# Minibinder mutations against a RES domain-containing protein

The target was a RES domain-containing protein from Hyphomicrobiales.

Target sequence: MRIWRISNHADLSGIGGTYHAGRWNHLGRRIVYCAEHPALAMLELLVHFDLEDLPETYQLLEIDVPDRLAVEPVNLPSGWKDDPAISREAFEAFCHQGDAPVMRVPSIIMPHCFNLLINPAHPEHAKQSIVSAEMHPLDPRFLK

Starting binder sequence: MSEEEKFEEAFEKYYNKVLKGVELSPEARQELKSIAYQYFEIFNDPEKYFNKIMRRFKRRYLQ

Computed backbone of the complex, before any changes:
């Protein structure tokens, strides 16, 4: 499958998880946040930054993941949308179990859409690869 | 120089400039670093935002 990330860092190290605790990672947990579609990756960008701070350009990463290596979590309690401790623990448990390198999860922002969370510490991490990294202008109608 | 080293150098530069004389708790400093890193990751010239985001954070912290 092809999954998508907006980042100026064309790598899959997940070092950002050591600087920032997102919805699915405790601070210190390496993780790469990806979306199932580039439009969803853009939506995630738009909700995370003040509209006055949006970038004039962005780098879009296209990432290849073998389909068998992306799996849904064994257990995702129904309260996860309201409590990031639940979602963060779900990714921790996924990393600890180690059956697959990529966890497929529902998007909190868009119903019927999914995000892909890469565990860079997994033994099969090298099987995921960046196949393109392209700079694009952000549509100026977002910058008004 | 690695991307992490570039970030740390820029962060310390603007932190020392804007937060001079302000004692942040370890938790507040980590929060500010988290915010700055998100700009570093996404923006093509992230340092142009560091002064602005640190001044915004300082005002909130001193309230």
């Amino acid at each position: 499958m092809r999954i998508w990330r907006i980042s100026n860092h064309a790598d899959l190290s997940g070092i950002g998880g050591t600087y920032h605790a997102g919805r699915w990672n405790h601070l210190g947990r390496r993780i790469v946040y990806c979306a199932e579609h580039p439009a969803l990756a853009m939506l995630e960008l738009l909700v995370h930054f003040d509209l006055e701070d949006l970038p004039e350009t962005y780098q879009l990463l296209e990432i290849d993941v073998p389909d068998r290596l992306a799996v849904e979590p064994v257990n995702l309690p129904s309260g996860w949308k309201d409590d990031p401790a639940i979602s963060r623990e779900a990714f921790e448990a996924f990393c600890h179990q180690g059956d697959a390198p990529v966890m497929r999860v529902p998007s909190i922002i868009m119903p019927h859409c999914f995000n892909l969370l890469i565990n860079p510490a997994h033994p099969e991490h090298a099987k995921q690869s960046i196949v393109s990294a392209e700079m694009h202008p952000l549509d100026p109608r977002f910058l008004k | 120089m690695s991307e992490e080293e570039k970030f740390e150098e820029a962060f310390e530069k603007y932190y020392n400039k804007v937060l001079k004389g302000v004692e942040l708790s370890p938790e507040a400093r980590q929060e500010l670093k988290s915010i700055a890193y998100q700009y570093f990751e996404i923006f093509n010239d992230p340092e142009k935002y560091f002064n602005k985001i640190m001044r915004r954070f300082k005002r909130r912290y001193l309230q």

Nothing was measured experimentally, and all structures and binding effects are computational predictions.

## 1. Binder position 8

Lysine in place of Glu8, in the binder's first helix, was predicted to diminish binding relative to the starting design, which served as the reference. The glutamate had hydrogen-bonded to Tyr19 on a target helix, whereas lysine only grazed that ring. A carboxylate can accept a hydrogen bond from a tyrosine hydroxyl and a charged amine cannot, which may explain the loss. The reference stayed unchanged.

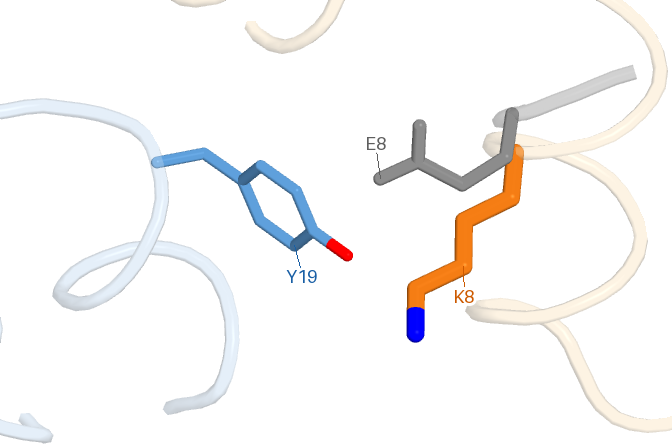
Lysine in place of binder Glu8 near target Tyr19, with the old side chain gray, the new one orange and target residues blue. Throughout, dashed lines are the polar contacts of just the one model drawn; the text goes by what most predictions agree on, which may be fewer bonds.

## 2. Binder positions 40 and 41

This candidate put glutamine in place of both Phe40 and Glu41 in the second helix, and predicted binding was greatly diminished. Backbone hydrogen bonding to target Asn8 persisted, but both positions lost their packing against target His9, and position 41 lost its salt bridge to Arg5 on a target strand. Removing either the ring or the charge could have been responsible. Neither mutation was kept.

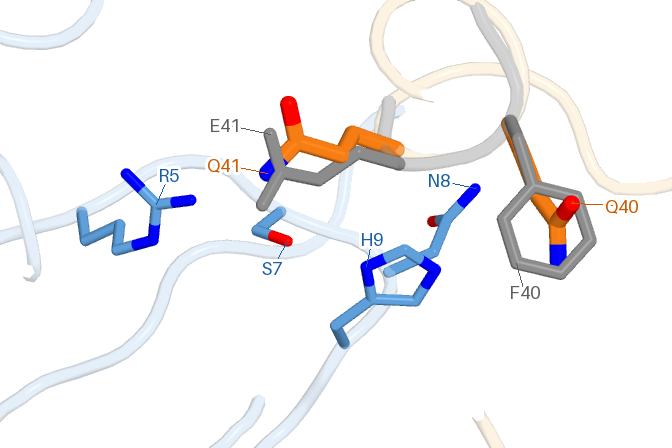
Glutamines in place of binder Phe40 and Glu41, with target Arg5, Ser7, Asn8 and His9.

## 3. Binder positions 3 and 44

Threonine in place of Glu3, together with leucine in place of Asn44, left predicted binding about the same. In the first helix, Thr3 retained the contact with target His9, reached target Ile15 and hydrogen-bonded to target Asp11. In the loop after the second helix, Leu44 rested against target Asn8 and Met135, which the asparagine had only brushed. The added contacts brought no net benefit, and the reference stood.

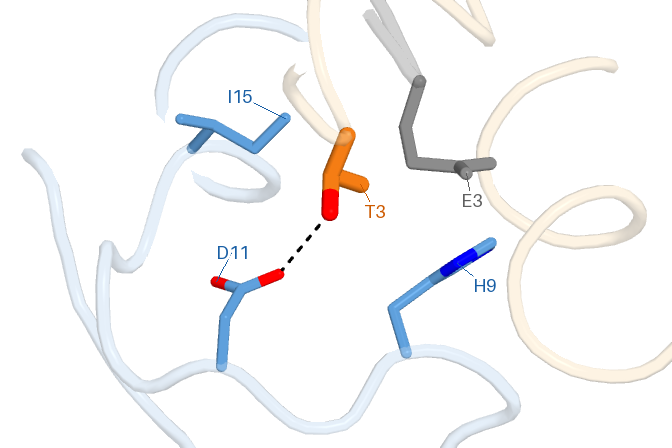
Threonine in place of binder Glu3, with target His9, Asp11 and Ile15.

## 4. Binder position 7

Valine in place of Phe7 was predicted to diminish binding sharply. Both residues touched target Tyr19 from the first helix, so the direct contacts did not explain the drop. Valine offers much less surface than an aromatic ring and favors helices less, and either property may have mattered. Phe7 was retained.

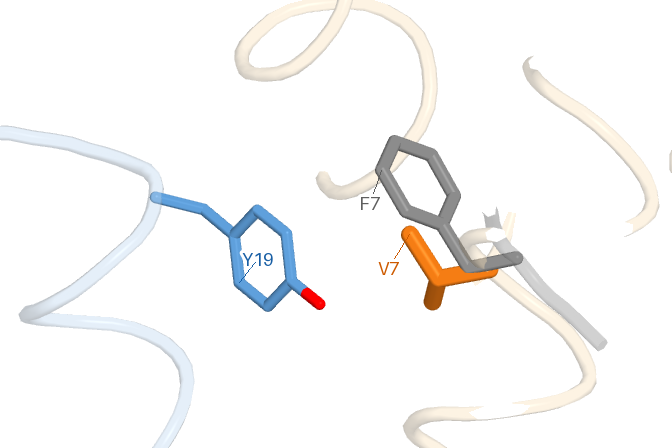
Valine in place of binder Phe7, beside target Tyr19.

## 5. Binder position 42

With histidine in place of Ile42, at the end of the second helix, the prediction was for diminished binding. Histidine preserved the contacts with target Ile6, Leu45 and Phe49 and the backbone hydrogen bond to target Asn8. It even added a hydrogen bond to the backbone of target Ile6. Placing a polar ring among those nonpolar side chains probably cost more than the new bond returned, and the candidate was dropped.

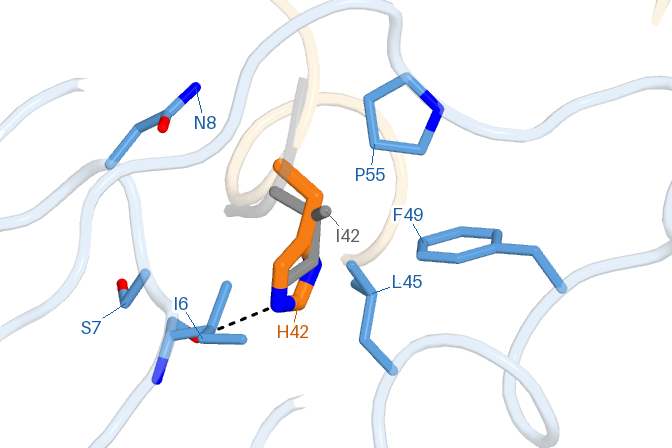
Histidine in place of binder Ile42, with target Ile6, Asn8, Leu45 and Phe49.

## 6. Binder positions 4 and 38

Leucine in place of Glu4 and asparagine in place of Gln38 were together predicted to diminish binding substantially. Leu4, in the first helix, kept the contact with target Ile15 and added target Tyr19. In the second helix, Gln38 had hydrogen-bonded to target His20 and lain against both it and target Phe49, while the shorter asparagine scarcely reached either. Binder Ser34 also lost its hydrogen bond to that histidine. Lost reach was a plausible cause, though the pair could not establish it, and both mutations were discarded.

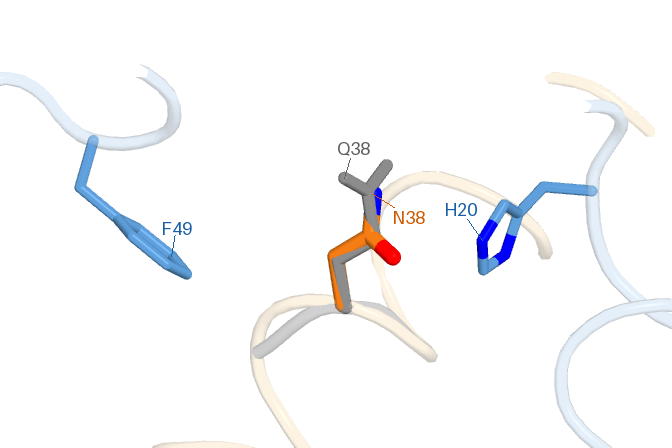
Asparagine in place of binder Gln38, with target His20 and Phe49.

## 7. Binder position 41

A large drop in binding was predicted for phenylalanine in place of Glu41. The ring settled against target Ser7 and the backbone hydrogen bond to target Asn8 survived, but the salt bridge to target Arg5 and the contact with target His9 disappeared. Since this mutation came alone, it suggested that nonpolar bulk was a poor substitute for a negative charge facing the arginine. The reference kept its glutamate.

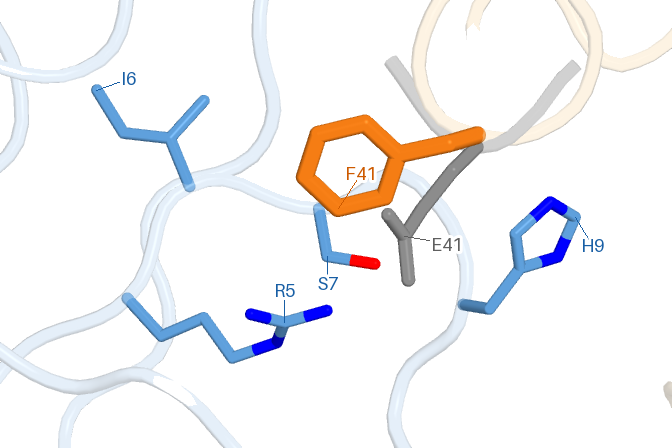
Phenylalanine in place of binder Glu41, with target Arg5, Ile6, Ser7 and His9.

## 8. Binder position 4

Arginine in place of Glu4 was predicted to diminish binding. Like the glutamate, it lay against target Ile15, and it gained a hydrogen bond to target Thr18. However, it also brought a positive charge close to target Arg30. Repulsion between the arginines may have outweighed the new bond, and the mutation was not carried forward.

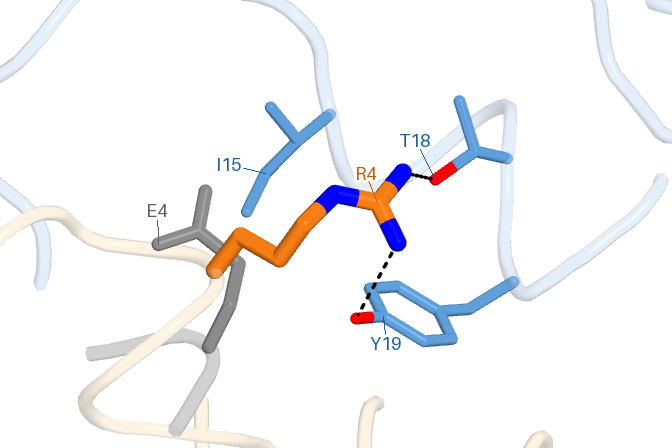
Arginine in place of binder Glu4, with target Ile15, Thr18 and Tyr19.

## 9. Binder positions 7 and 41

The candidate with tyrosine in place of Phe7 and glutamine in place of Glu41 had markedly diminished predicted binding. Tyr7 still leaned on target Tyr19. Gln41 still reached target Arg5, but through a hydrogen bond instead of a salt bridge. The result fitted a preference for an acid at position 41, although the added hydroxyl at position 7 could also have contributed. The reference was unchanged.

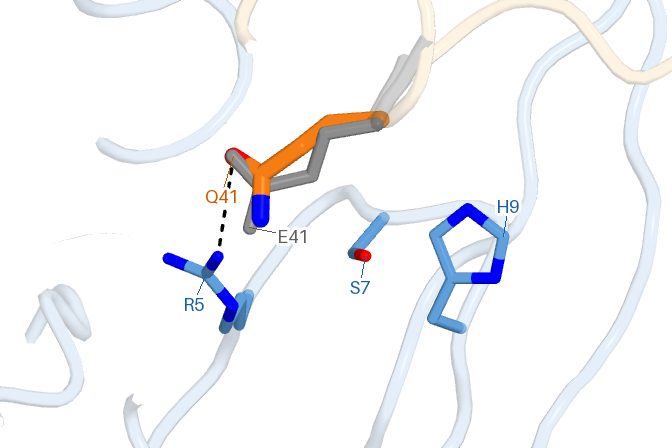
Glutamine in place of binder Glu41, with target Arg5, Ser7 and His9.

## 10. Binder position 37

Histidine in place of Tyr37, in the second helix, made little difference to predicted binding. The smaller ring maintained contact with target Tyr19 but no longer covered target Gly16. Binder Ser34 and Gln38 also lost their hydrogen bonds to target His20, which suggested that those bonds were not indispensable. With no gain, the reference kept Tyr37.

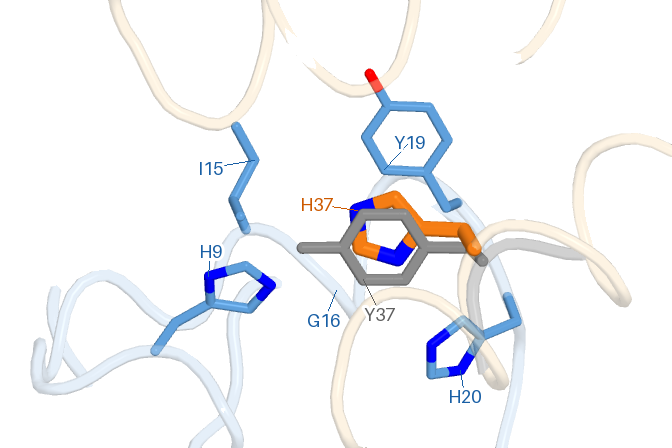
Histidine in place of binder Tyr37, with target Ile15, Gly16, Tyr19 and His20.

## 11. Binder positions 7 and 37

Leucine in place of both Phe7 and Tyr37 was predicted to diminish binding severely. The original rings had both contacted target Tyr19, with Tyr37 also covering target Gly16. The candidate could not be placed reliably on the target, so its new contacts were unknown. Losing aromatic packing around the target tyrosine was a reasonable explanation, but the blame could not be divided between the mutations. Both were rejected.

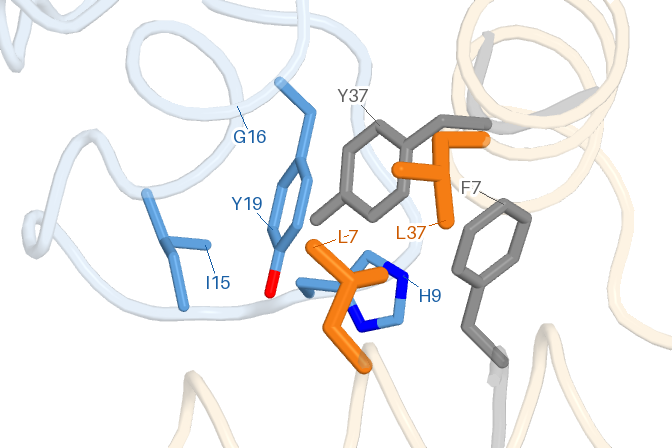
Leucines in place of binder Phe7 and Tyr37, with target His9, Ile15, Gly16 and Tyr19.

## 12. Binder positions 40 and 56

For proline in place of both Phe40 and Arg56, the prediction was greatly diminished binding. In the reference, Phe40 rested against target His9, and Arg56 in the third helix formed salt bridges with target Asp50, Glu52 and Asp53. No dependable bound arrangement emerged for the candidate. Proline lacks the backbone NH used in helical hydrogen bonding, so damage to the helices may have compounded the loss of the ring and the charge. The reference stood.

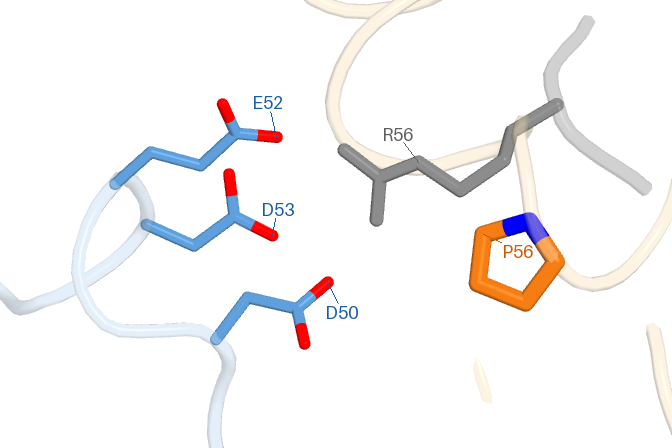
Proline in place of binder Arg56, laid onto the earlier design's pose, with target Asp50, Glu52 and Asp53.

## 13. Binder position 38

Alanine in place of Gln38 was predicted to diminish binding steeply, and was not kept. The methyl group lost target His20 and made only marginal contact with target Phe49. Elsewhere, binder Arg56 lost its salt bridges to target Glu52 and Asp53, as it had in candidate 6. Because candidate 10 had tolerated losing the hydrogen bond from Gln38, the glutamine's length and packing seemed more important than that bond alone.

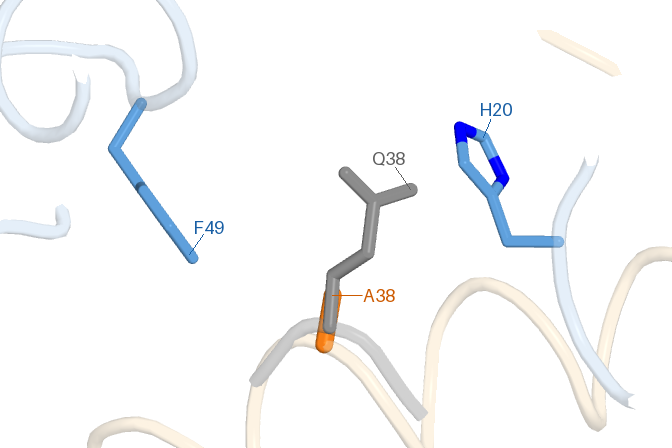
Alanine in place of binder Gln38, with target His20 and Phe49.

## 14. Binder positions 3 and 43

Isoleucine in place of Glu3, combined with asparagine in place of Phe43, was predicted to boost binding. Ile3 kept the contact with target His9 and added target Asp11, a neighbor that may suit an uncharged residue better than an acid. Phe43, in the loop after the second helix, had lain against target Phe49, Asp53, Leu54 and Pro55, with a backbone hydrogen bond to target Asn8. Asn43 only skimmed target Asn8 and Pro55, while binder Tyr49 came to rest against target Asp53.

The contacts did not readily explain the gain, and neither mutation could be credited alone. Both were carried forward in the new reference.

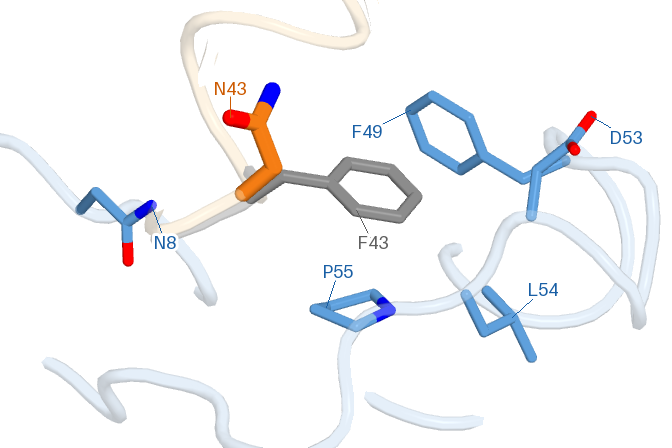
Asparagine in place of binder Phe43, with target Asn8, Phe49, Asp53, Leu54 and Pro55.

## 15. Binder position 41

Predicted binding held roughly steady with aspartate in place of Glu41. The shorter acid preserved the salt bridge to target Arg5 and the backbone hydrogen bond to target Asn8, and added a hydrogen bond to target Ser7. Set beside the phenylalanine and glutamine candidates, this suggested that charge mattered more than length here. Glu41 remained in the reference.

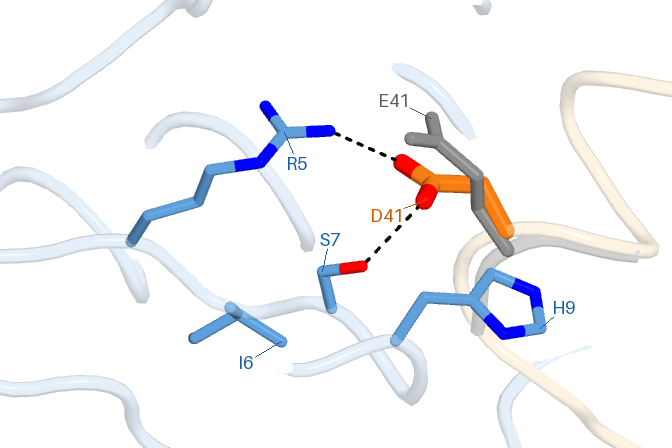
Aspartate in place of binder Glu41, with target Arg5, Ile6, Ser7 and His9.

## 16. Binder position 15

Leucine in place of Tyr15, in the first helix, was predicted to diminish binding. Neither residue made a persistent contact with the target. Elsewhere, binder Ser34 lost its packing against target His20, binder Tyr49 left target Asp53, and binder Arg56 lost its salt bridge to target Glu52. The tyrosine may have helped hold the binder's helices in position, though that remained uncertain. The mutation was set aside.

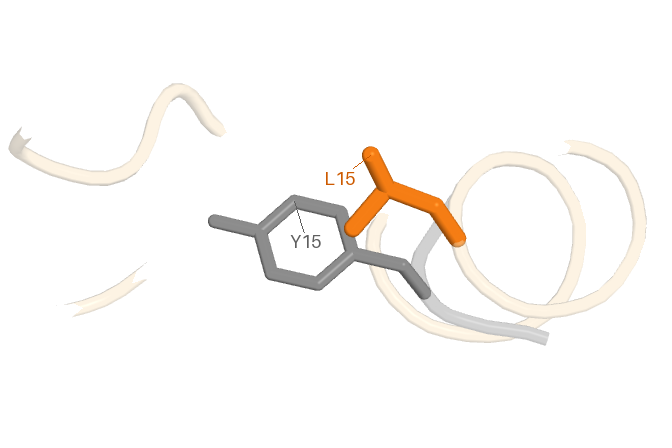
Leucine in place of binder Tyr15, with no target residue close enough to be drawn.

## 17. Binder position 33

A boost in binding was predicted for isoleucine in place of Lys33, in the second helix. Both side chains lay against target Tyr19 and no other contact changed, so the pattern of contacts did not account for the gain. Isoleucine may have given the ring a firmer nonpolar surface than the flexible, charged lysine. This candidate became the reference.

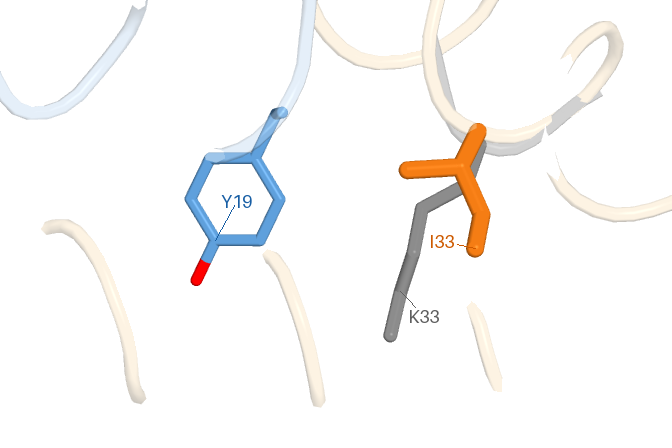
Isoleucine in place of binder Lys33, beside target Tyr19.

## 18. Binder positions 44 and 60

Proline in place of Asn44, along with alanine in place of Arg60, was predicted to diminish binding. In the current reference, Asn44 hydrogen-bonded to target Asn8 and Thr57, whereas proline made only slight contact with target Asn8. Position 60, in the third helix, had no lasting target contact in either form. Salt bridges from binder Lys52 and Arg56 to the target's acidic patch were also lost, although binder Arg55 gained one to target Glu52. The cause could not be assigned to one mutation, and neither was kept.

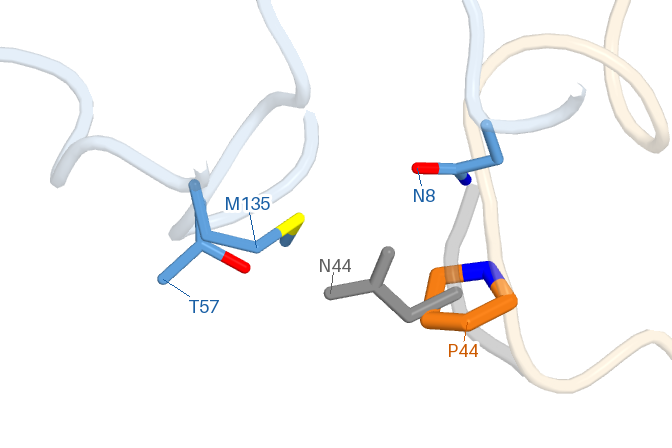
Proline in place of binder Asn44, with target Asn8, Thr57 and Met135.

## 19. Binder positions 41 and 44

Aspartate in place of Glu41 with proline in place of Asn44 gave diminished predicted binding. Asp41 maintained the salt bridge to target Arg5, but Pro44 again lacked the hydrogen bonds to target Asn8 and Thr57. Binder Ile42 lost its backbone hydrogen bond to target Asn8, and binder Arg56 lost its salt bridges to target Asp50 and Glu52. Aspartate alone had been neutral on an earlier reference, making proline the likelier cause. Since candidate 3 had tolerated leucine at position 44, backbone restriction may have mattered more than the missing amide. The reference was retained.

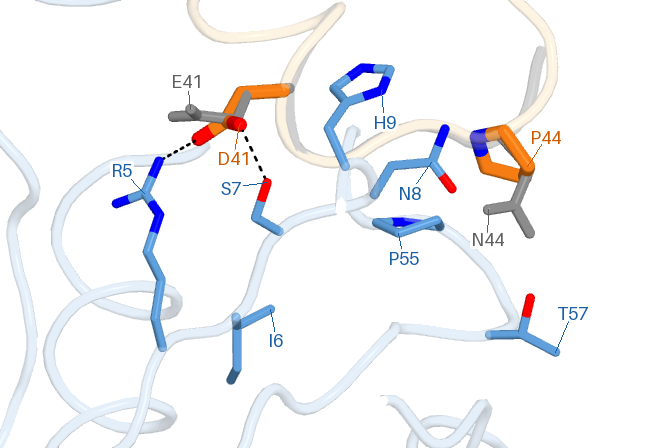
Aspartate in place of binder Glu41 and proline in place of binder Asn44, with target Arg5, Ser7, Asn8, Pro55 and Thr57.

## The final design

Candidate 17 was the best overall, carrying isoleucine in place of Glu3, isoleucine in place of Lys33 and asparagine in place of Phe43. Its interface was modelled with confidence, and the mutations together were predicted to boost binding greatly over the start.

Final binder sequence: MSIEEKFEEAFEKYYNKVLKGVELSPEARQELISIAYQYFEINNDPEKYFNKIMRRFKRRYLQ

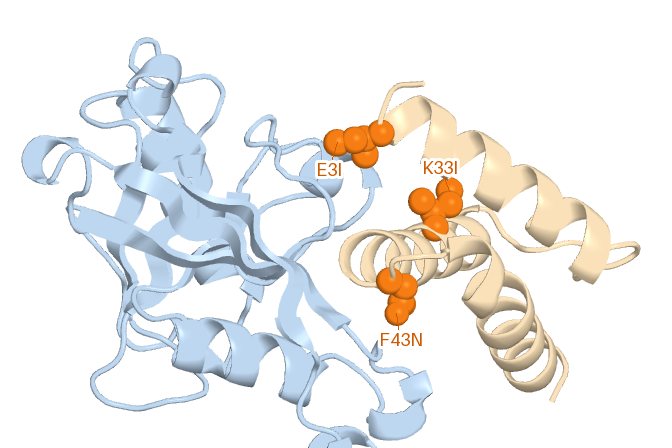
The final complex, with the target pale blue, the binder pale orange and the side chains that differ from the start as orange spheres.

## What the predictions favored

Around target Tyr19, the predictions favored phenylalanine at binder position 7, a hydrogen-bond acceptor such as glutamate at 8, nonpolar isoleucine at 33 and a ring at 37, either tyrosine or histidine. Target His20 and Phe49 were best served by the reach of glutamine at binder position 38, and target Leu45 and Phe49 by nonpolar isoleucine at 42.

Target Arg5 called for an acid of either length at binder position 41, with the surrounding backbone hydrogen-bonded to target Asn8. Binder Lys52 and Arg56 complemented the target's acidic patch of Asp50, Glu52 and Asp53, although neither was tested alone. Binder Ile3 and Asn43 were favored as a pair.

On the binder, the predictions argued against positive charge at 4 or 8, a small side chain at 7 or 38, histidine at 42, an uncharged residue at 41 and leucine at 15, away from the interface. Every candidate containing a new proline, whether at 44 or at 40 and 56 together, also had diminished predicted binding. Extra hydrogen bonds did not by themselves boost predicted binding, and matching the charge and polarity of each target patch appeared to be the better guide.